Designing an antibody Fv against a YdhG-like protein

The binder covers a surface of loops, strands and nearby helices on a YdhG-like domain-containing protein from Bacteroidota. All structures here, and all gains, losses and ties in binding, are computed estimates rather than measurements.

Target: MSKSTDSNSIAIDKYLESLPEQQRIALEKLRQTIKEIVPEAQEVISYQMPAYKYHGMLVGFAAFKNHCSFFPWNSKTVEQFKEELKDFSLSKGTIRFTPEKPIPEALLKKIIEARMNDNLSKSKNS

Starting Fv: VH: QVHLQQSGAELLRPGTSVKMSCKASGYTFTDYKIGWTKQRPGHGLEWIGDIIIELGVINYNEKFKGKATLTADKSSSTAYMQFSSLTSEDSAIYYCARSPFYVDDEDNTIYWGQGTSVTVSS VL: DIILTQDELSNPVTSGESVSISCRSSKSLDEPEGEIELNWFLQRPGQSPQLLIYLVSNRASGVSDRFSGSGSGTDFTLEISRVKAEDVGVYYCQQTTQTPLTFGGGTKLEIK

Predicted complex (target, then binder):
């Protein structure tokens, strides 16, 4: 039995409400973009961070003291989009951004769709 | 070879604190998480928490919130756990372990350190 | 919290024999949007735990094919075929589906 999405969505609301205003606004917009691209995704809290499940763990995000991060939750997706992400600070599974320089929505869509396809192919093979 | 080297045994008085270390080698430290587990005779294995090294994000067992503090130093590839306000119930062997974080990691093996024995004398 | 219960083996095992070790969860570990996160560890005398099985049935690297795992819902089993002296120790199941992560109480395997 999966957990209620209402309680997890409330937890994400509270996470966002606790942030400094500029980070809150940026991450509220990111949350809305994810919901528009993947309305079927289940909102969850993972490692105390907002996250999304769609046939497995899909993406997540968080705010830190001096930046925000977007997590494709796997290592190969960041490498796949490395050239399109050249103006962002990257690590193996992390794309760092700021409220002043968000990840473009068109690029977010490509990344999220790539992760959706990864998850669907694993689900068919299991 | 993945290796986790833990700090040596500790003999401590009640009411003090201890900070133990777990030095990682043989892999990219920031690609994984480090978890900590307590083992007391007769109490089995008890998860304390883990830290996602890349993010500095910590997930604590509620039982150990306020008691344990997990940190990491990326430059020395070392994870730390600090216990405060020690009592005799804190006498145990404490293990660190490396586990996968990313969903596409092909190495699913969990590697354990050798353990740090903590004895709190009354 | 999810409680994992492991039964004791009633008698020491004869070398070469097969043995089953059970792990029962207080709540179903089934995940509609993911894999069942149930692991098995062996702790040999004087050693750290060693991962044997992850995600119910996958053997960790370097683990003998004499070990196999199965189960779903609340009931999980570790099978050990052709038991050897090196298999002596305590076997723990662990769930990582829900925090806090929890371990079973352990099942001691002894050879007569």
């Amino acid at each position: 039995m999966s957990k209620s999405t209402d309680s997890n969505s409330i937890a994400i609301d509270k996470y966002l409400e606790s942030l400094p205003e500029q980070q809150r606004i940026a991450l509220e917009k990111l949350r809305q973009t994810i919901k528009e691209i993947v309305p079927e995704a289940q909102e969850v809290i993972s490692y105390q961070m907002p996250a999304y499940k769609y046939h497995g763990m899909l993406v997540g995000f968080a705010a830190f003291k001096n930046h925000c991060s977007f997590f494709p939750w796997n290592s190969k997706t960041v490498e796949q989009f490395k050239e399109e992400l050249k103006d962002f600070s990257l690590s193996k599974g992390t794309i760092r951004f700021t409220p002043e320089k968000p990840i473009p929505e068109a690029l977010l869509k490509k990344i999220i769709e790539a992760r959706m396809n990864d998850n669907l192919s694993k689900s068919k093979n299991s | 070879q993945v290796h986790l080297q833990q700090s040596g045994a500790e003999l401590l008085r009640p009411g003090t604190s201890v900070k133990m270390s777990c030095k990682a080698s043989g892999y990219t430290f920031t690609d994984y998480k480090i978890g900590w587990t307590k083992q007391r005779p007769g109490h089995g294995l008890e998860w304390i928490g883990d830290i996602i090294i890349e993010l500095g994000v910590i997930n604590y067992n509620e039982k150990f919130k306020g008691k344990a503090t997990l940190t990491a130093d990326k430059s020395s590839s070392t994870a730390y756990m600090q216990f405060s306000s020690l009592t005799s119930e804190d006498s145990a062997i404490y293990y660190c372990a490396r586990s996968p974080f990313y969903v596409d990691d092909e190495d699913n093996t969990i590697y354990w350190g050798q353990g740090t024995s903590v004895t709190v004398s009354s | 919290d999810i409680i994992l219960t492991q039964d004791e083996l009633s008698n020491p095992v004869t070398s070469g024999e097969s043995v089953s070790i059970s792990c029962r969860s207080s709540k179903s570990l089934d995940e509609p949007e993911g894999e069942i996160e149930l692991n098995w560890f062996l702790q040999r005398p004087g050693q750290s735990p060693q991962l044997l099985i992850y995600l119910v049935s996958n053997r960790a690297s370097g683990v003998s094919d004499r070990f196999s795992g199965s189960g779903s819902g609340t009931d999980f089993t570790l099978e050990i075929s052709r038991v050897k002296a090196e298999d002596v120790g305590v076997y723990y199941c662990q769930q990582t589906t829900q925090t806090p992560l929890t371990f079973g109480g352990g099942t001691k395997l002894e050879i007569k």

Binder residues are marked VH or VL and numbered sequentially along each chain; unmarked residues are the target's. The baseline is the best design so far, and its mutations carry into the next design.

1. Q: VH Leu55 rests on Met49 and Phe71, while VL Gln98 has no lasting target contact. Do VH Leu55 to Ile and VL Gln98 to Glu improve predicted binding? A: No, it is on a par, so the baseline stays. Ile keeps both partners and adds Phe64, and Glu stays clear of the target. This hydrophobic patch seems to accept either isomer.

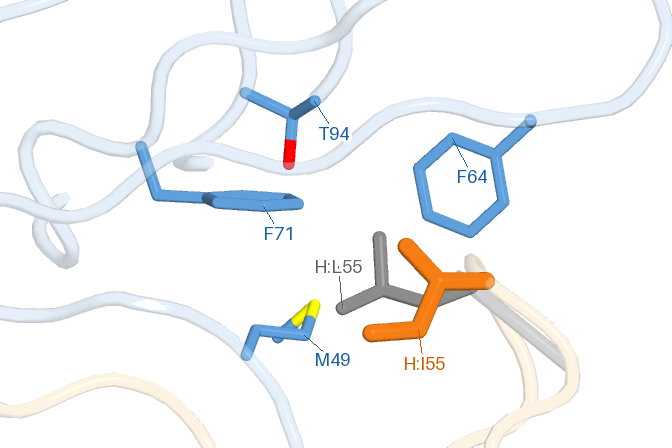
VH Leu55 to Ile near Met49, Phe64 and Phe71, with the old side chain gray, the new one orange and target residues blue. Here and below, any dashes link polar atoms that lie close in one sampled model; only those that persist from model to model count as bonds in the text.

2. Q: VL Glu33 lies against Lys53 and hydrogen-bonds to the backbone of His55 and Gly56. After VL Glu33 to Met, does predicted binding go down? A: No, it stays level, and the baseline stands. Met touches Gln42, Lys53 and Tyr54 and pairs its backbone with Tyr54 through Gly56. The added packing may just offset losing an acid beside a lysine.

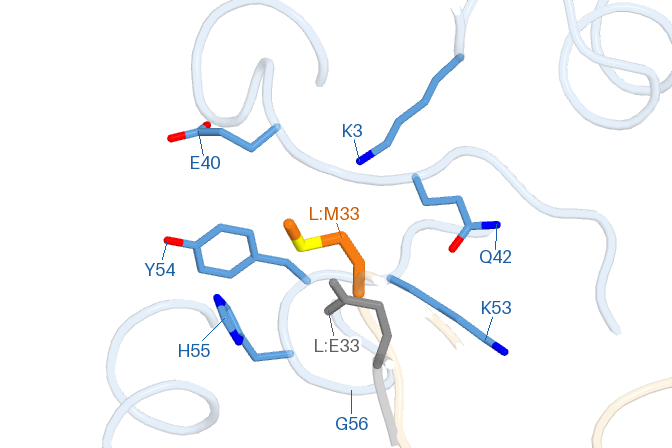
VL Glu33 to Met beside Gln42, Lys53, Tyr54, His55 and Gly56.

3. Q: VH Asp31 forms a salt bridge with Lys92, and VH Phe101 leans on Tyr47. How would VH Asp31 to Phe and VH Phe101 to Val change engagement? A: Predicted engagement is about the same, and neither is kept. Phe still lies against Lys92, while Val only grazes Trp73. New contacts elsewhere, including a hydrogen bond from VH Glu54 to Thr94, may compensate.

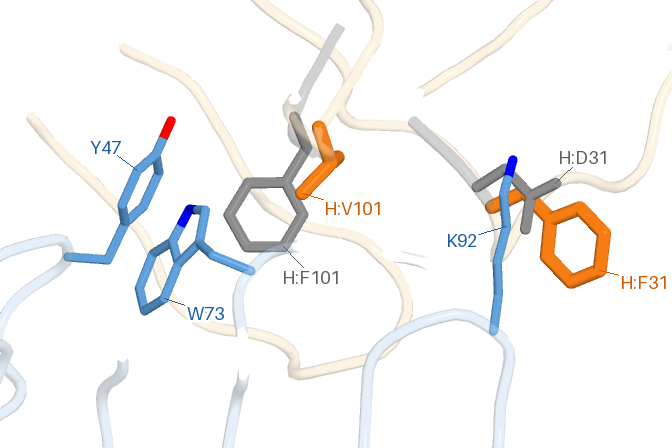
VH Asp31 to Phe and VH Phe101 to Val, with Tyr47, Trp73 and Lys92.

4. Q: VH Ile52 sits against Tyr47. Is predicted binding enhanced by VH Ile52 to Tyr? A: No, it is diminished, so the baseline stays. The new ring leaves Tyr47 and just brushes Thr94. The binder shifts, losing the VH Asp31 salt bridge and the backbone bond between VH Val103 and Trp73. Tyrosine is probably too bulky here.

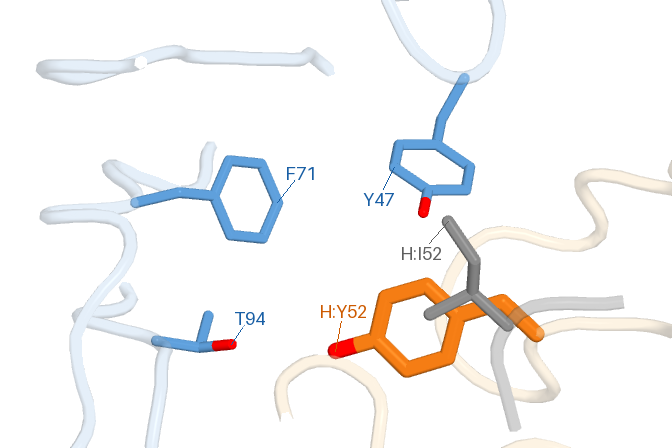
VH Ile52 to Tyr among Tyr47, Phe71 and Thr94.

5. Q: VH Lys33 hydrogen-bonds to Tyr47, and VL Glu33 meets Lys53, His55 and Gly56. If only predicted gains merit the budget, do VH Lys33 to Val and VL Glu33 to Leu qualify? A: They do; modelled binding rises, and this becomes the baseline. Val packs against Tyr47, Leu touches Ala41 while holding backbone bonds to His55 and Gly56, and VH Asn59 gains a hydrogen bond to Gln48. A nonpolar neighbor may suit the Tyr47 ring better than a charge, though neither mutation is tested alone.

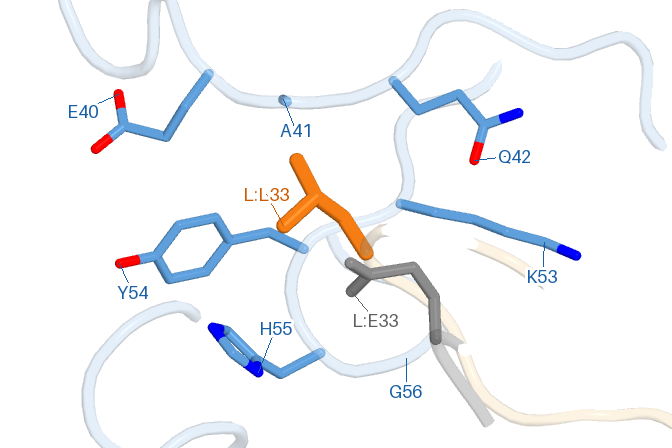
VL Glu33 to Leu near Ala41, Lys53, His55 and Gly56.

6. Q: VL Glu31 forms a salt bridge with Lys53, and VL Leu33 touches Ala41 and the His55 and Gly56 backbone. Is VL Glu31 to Asp with VL Leu33 to Met worth making for tighter predicted binding? A: Yes, likely so; the pair improves on the baseline and replaces it. Asp preserves the bridge, and Met spreads across Gln42, Lys53 and Tyr54. Met only tied with Glu in design 2, so the gain may depend on Asp or on Leu being a poorer fit.

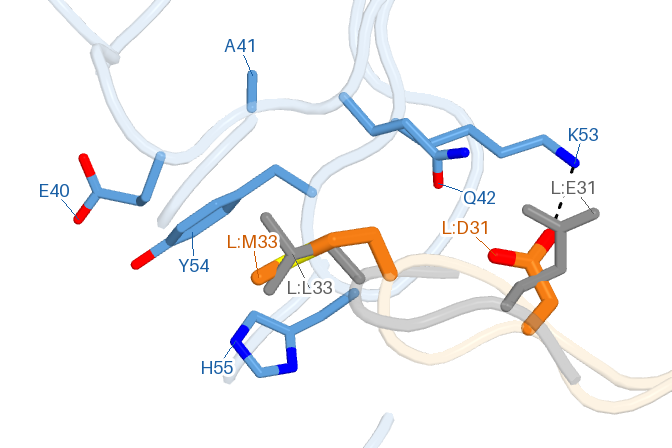
VL Leu33 to Met and VL Glu31 to Asp around Gln42, Lys53 and Tyr54.

7. Q: VH Phe101 contacts Tyr47 and Trp73, and VL Met33 covers Gln42, Lys53 and Tyr54. Do VH Phe101 to Tyr and VL Met33 to Leu improve on the baseline's predicted binding? A: No, it declines, and both are dropped. Tyr keeps the aromatic partners, but Leu loses Tyr54 and the backbone bond to His55. Flexible Met may follow this surface better, although the added hydroxyl could share the blame.

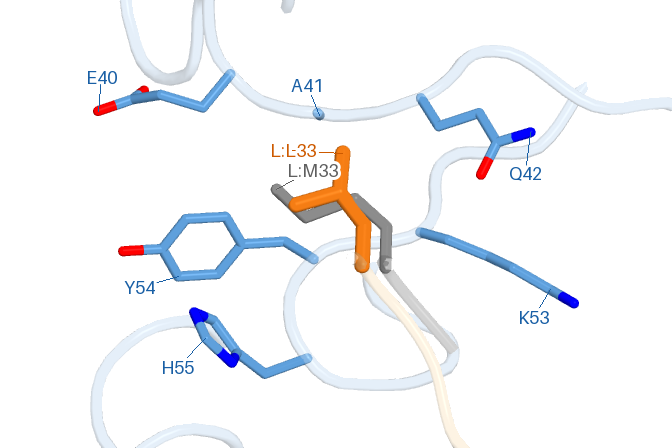
VL Met33 to Leu beside Gln42, Lys53, Tyr54 and His55.

8. Q: VH Ile52 touches Tyr47, and VH Val57 touches Phe64. After VH Ile52 to Val and VH Val57 to Ile, does predicted binding fall? A: No, it rises instead, giving a new baseline. The smaller Val still reaches Tyr47, while the larger Ile now meets Gln48 and Met49. Together they may fit the surface more closely, despite a lost salt bridge between VL Glu37 and Lys53.

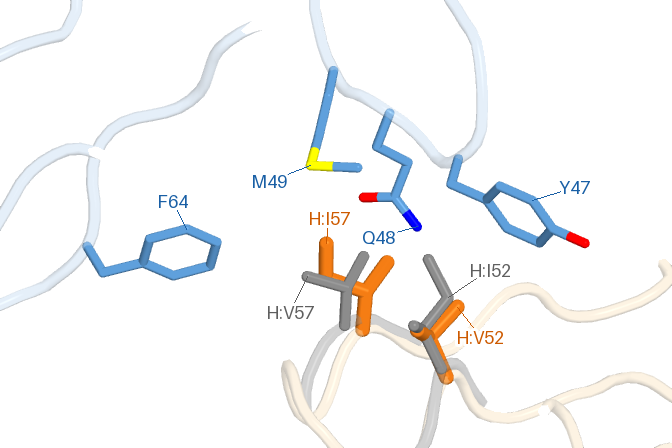
VH Val57 to Ile and VH Ile52 to Val, with Tyr47, Gln48, Met49 and Phe64.

9. Q: VL Leu101, in CDR-L3, makes no persistent contact with the target. How would VL Leu101 to Ala affect engagement? A: It leaves modelled engagement essentially unchanged and is not kept. Ala makes no contact either, suggesting that this position contributes little.

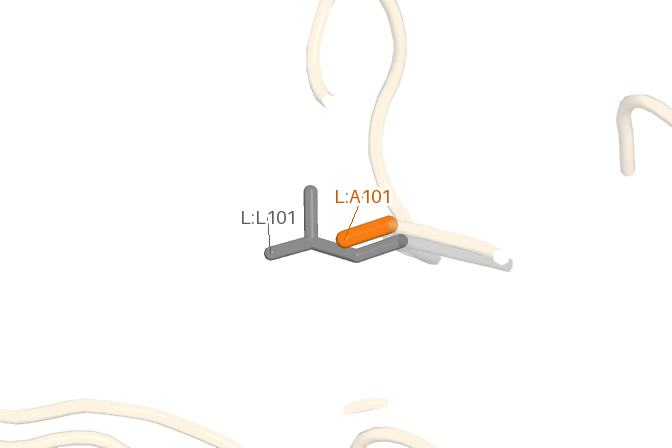
VL Leu101 to Ala, with no target residue near enough to draw.

10. Q: VH Asn108, in CDR-H3, also lacks a lasting target contact. Does VH Asn108 to Arg enhance predicted binding? A: Yes, and it joins the baseline. Arg itself stays off the target, but VH Asp105 gains a salt bridge with Lys122, VH Asp107 gains one with Lys92, and VH Phe101 reaches Met49. The effect seems indirect, perhaps through positioning of this acidic loop.

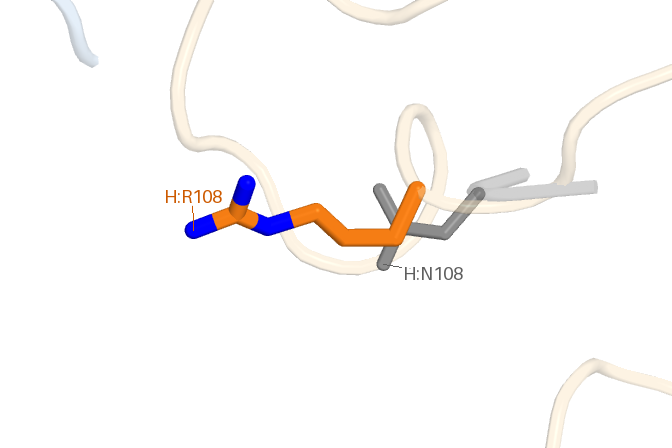
VH Asn108 to Arg, with no target residue within drawing range.

11. Q: VH Ile57 contacts Tyr47, Gln48 and Met49, while VH Asp104 touches Asn74 and Lys92 and hydrogen-bonds to Ser75. Do VH Ile57 to Tyr and VH Asp104 to Asn earn a place in a budget for predicted gains? A: They don't; modelled binding drops, and the baseline holds. Tyr touches Met49 and Phe64 but misses Tyr47 and Gln48. Asn leaves Ser75 for hydrogen bonds with Met57, Pro72, Trp73 and Arg115, and the VH Asp107 bridge disappears. Either the added bulk or the lost charge could be responsible.

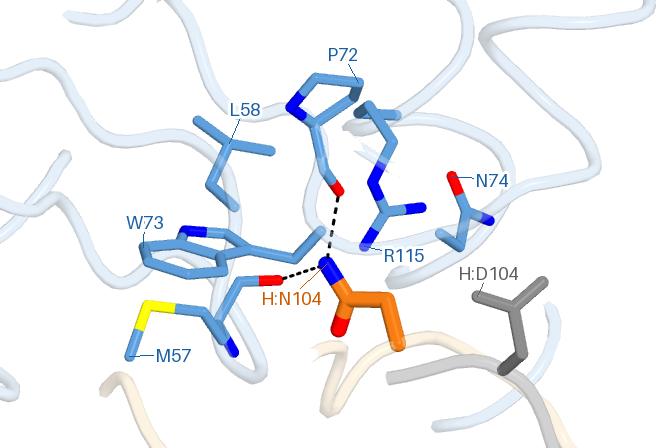
VH Asp104 to Asn near Met57, Pro72, Trp73 and Arg115, with the old binder laid onto the new pose.

12. Q: VH Tyr102 lies against Trp73, Lys92 and Gly93 and hydrogen-bonds to Thr94. Is VH Tyr102 to Leu worth synthesizing for tighter predicted binding? A: No, it is expected to bind worse, so Tyr stays. Leu keeps the packing partners but cannot bond to Thr94, and the VH Asp105 bridge to Lys122 is lost. Tyrosine's ring and hydroxyl probably help seat the loop.

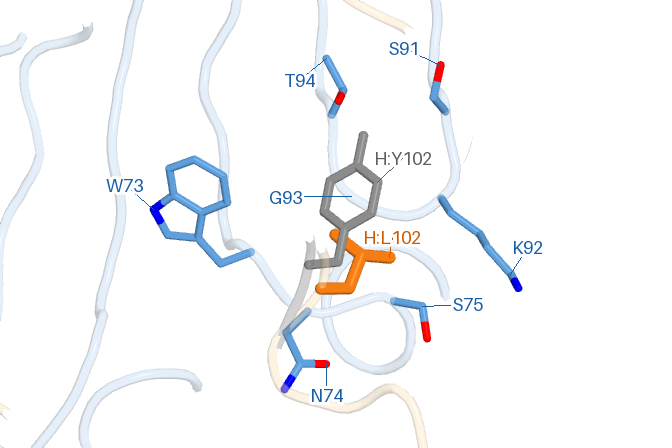
VH Tyr102 to Leu among Trp73, Lys92, Gly93 and Thr94.

13. Q: VH Phe101 now touches Tyr47, Met49 and Trp73. Does VH Phe101 to Pro improve predicted binding? A: No, it declines sharply, and Phe stays. Pro holds none of these contacts, and VH Tyr102 loses Lys92, Gly93 and Thr94. Since Val was tolerated in design 3, albeit in another background, proline's backbone constraint may matter beyond the missing ring.

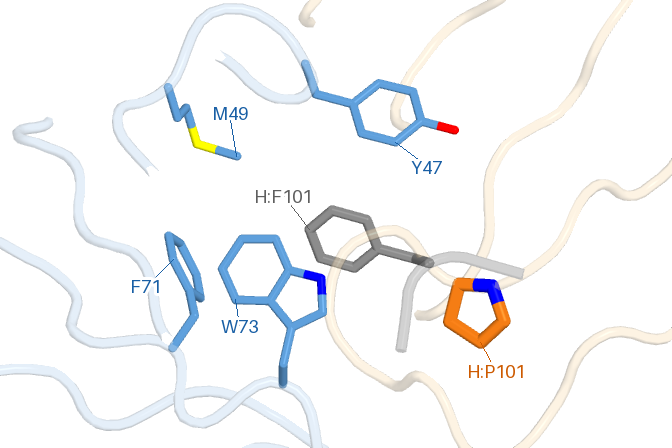
VH Phe101 to Pro, with Tyr47, Met49, Phe71 and Trp73.

14. Q: VH Glu54 hydrogen-bonds to Ser91 and forms a salt bridge with Arg96, while VH Asp104 bonds to Ser75. After VH Glu54 to Asn and VH Asp104 to Trp, does predicted binding go down? A: Yes, steeply, and both are discarded. Asn loses hold of the target, Trp settles against Met57 and Trp73, and VH Tyr102 loses its Thr94 bond. Removing two acids from a basic surface is a plausible cause, though their shares cannot be separated.

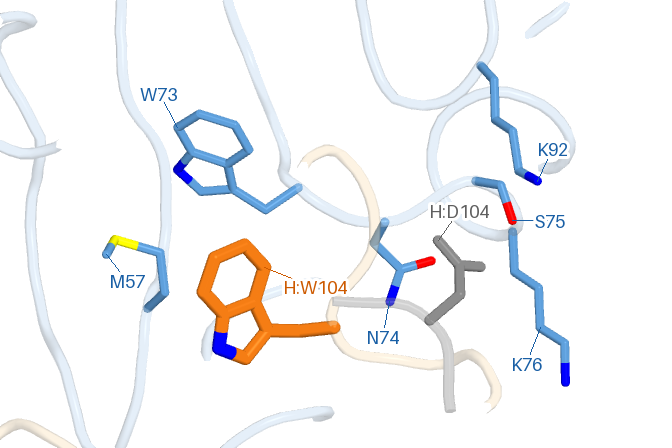
VH Asp104 to Trp near Met57, Trp73, Asn74 and Ser75.

15. Q: VH Asp105 forms a salt bridge with Lys122. How would VH Asp105 to Glu alter engagement? A: It weakens predicted engagement, so Asp stays. Glu finds no lasting partner, and the bridge from VH Glu54 to Arg96 also goes. The charge is the same, so side-chain length appears to matter.

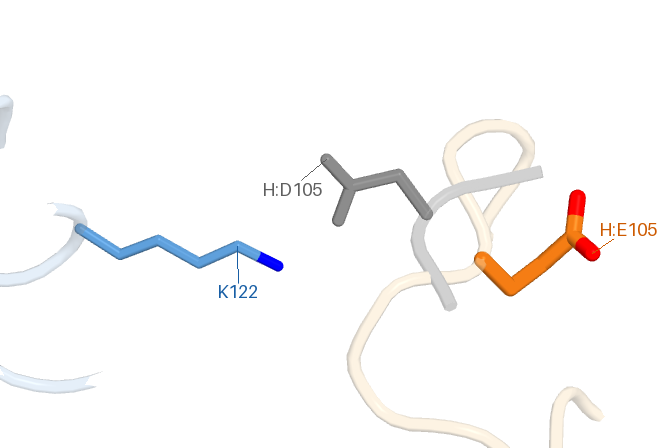
VH Asp105 to Glu, shown with Lys122.

16. Q: VH Tyr32 only skims Lys92, while VH Tyr102 engages Trp73, Lys92, Gly93 and Thr94. Is predicted binding enhanced by VH Tyr32 to Asn with VH Tyr102 to Pro? A: No, it is greatly diminished, and the baseline remains. Asn makes no stable contact, Pro retains only Trp73 and Gly93, and VH Val103 loses its backbone bond to Trp73. Proline may distort CDR-H3, but Asn could contribute too.

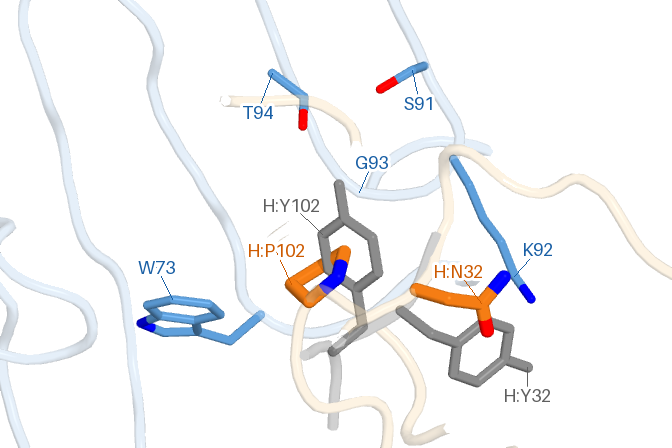
VH Tyr102 to Pro and VH Tyr32 to Asn, with Trp73, Lys92, Gly93 and Thr94.

The best overall is design 10, predicted with a confident interface to bind far better than the start. It carries VH Lys33 to Val, VH Ile52 to Val, VH Val57 to Ile, VH Asn108 to Arg, VL Glu31 to Asp and VL Glu33 to Met.

Final Fv: VH: QVHLQQSGAELLRPGTSVKMSCKASGYTFTDYVIGWTKQRPGHGLEWIGDIVIELGIINYNEKFKGKATLTADKSSSTAYMQFSSLTSEDSAIYYCARSPFYVDDEDRTIYWGQGTSVTVSS VL: DIILTQDELSNPVTSGESVSISCRSSKSLDDPMGEIELNWFLQRPGQSPQLLIYLVSNRASGVSDRFSGSGSGTDFTLEISRVKAEDVGVYYCQQTTQTPLTFGGGTKLEIK

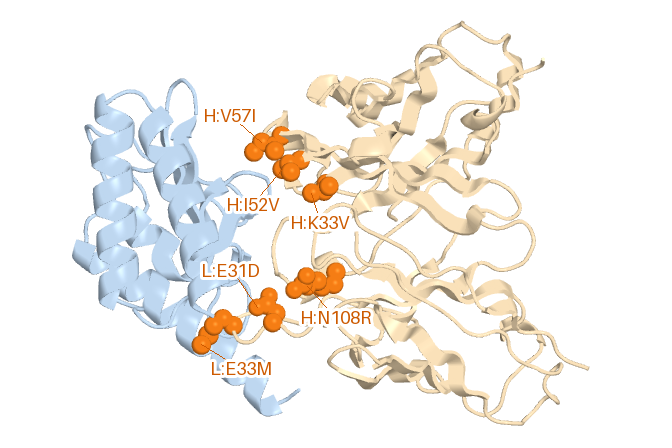
The final complex, with the target pale blue, the binder pale orange and side chains that differ from the start as orange spheres.

What does this target want from a binder? The predictions favor modest aliphatic side chains at VH 33, 52, 55 and 57, covering Tyr47, Met49 and Phe64. In CDR-H3 they favor VH Phe101 and VH Tyr102 against Trp73, the latter also bonding to Thr94, and a VH Val103 backbone free to pair with Trp73.

Around that core, they favor well-placed acids: VH Glu54 for Arg96, VH Asp104 for Ser75, VH Asp105 for Lys122, VH Asp107 for Lys92 and VL Asp31 for Lys53. VL Met33 suits the stretch from Lys53 to Gly56, and VH Arg108 seems to help from outside the interface.

The predictions argue against Tyr at VH 52, Pro at VH 101, Leu at VH 102 and Glu at VH 105. On the weaker evidence of paired mutations, they also discourage Tyr at VH 57, Pro at VH 102 and removing the acids at VH 54 and 104.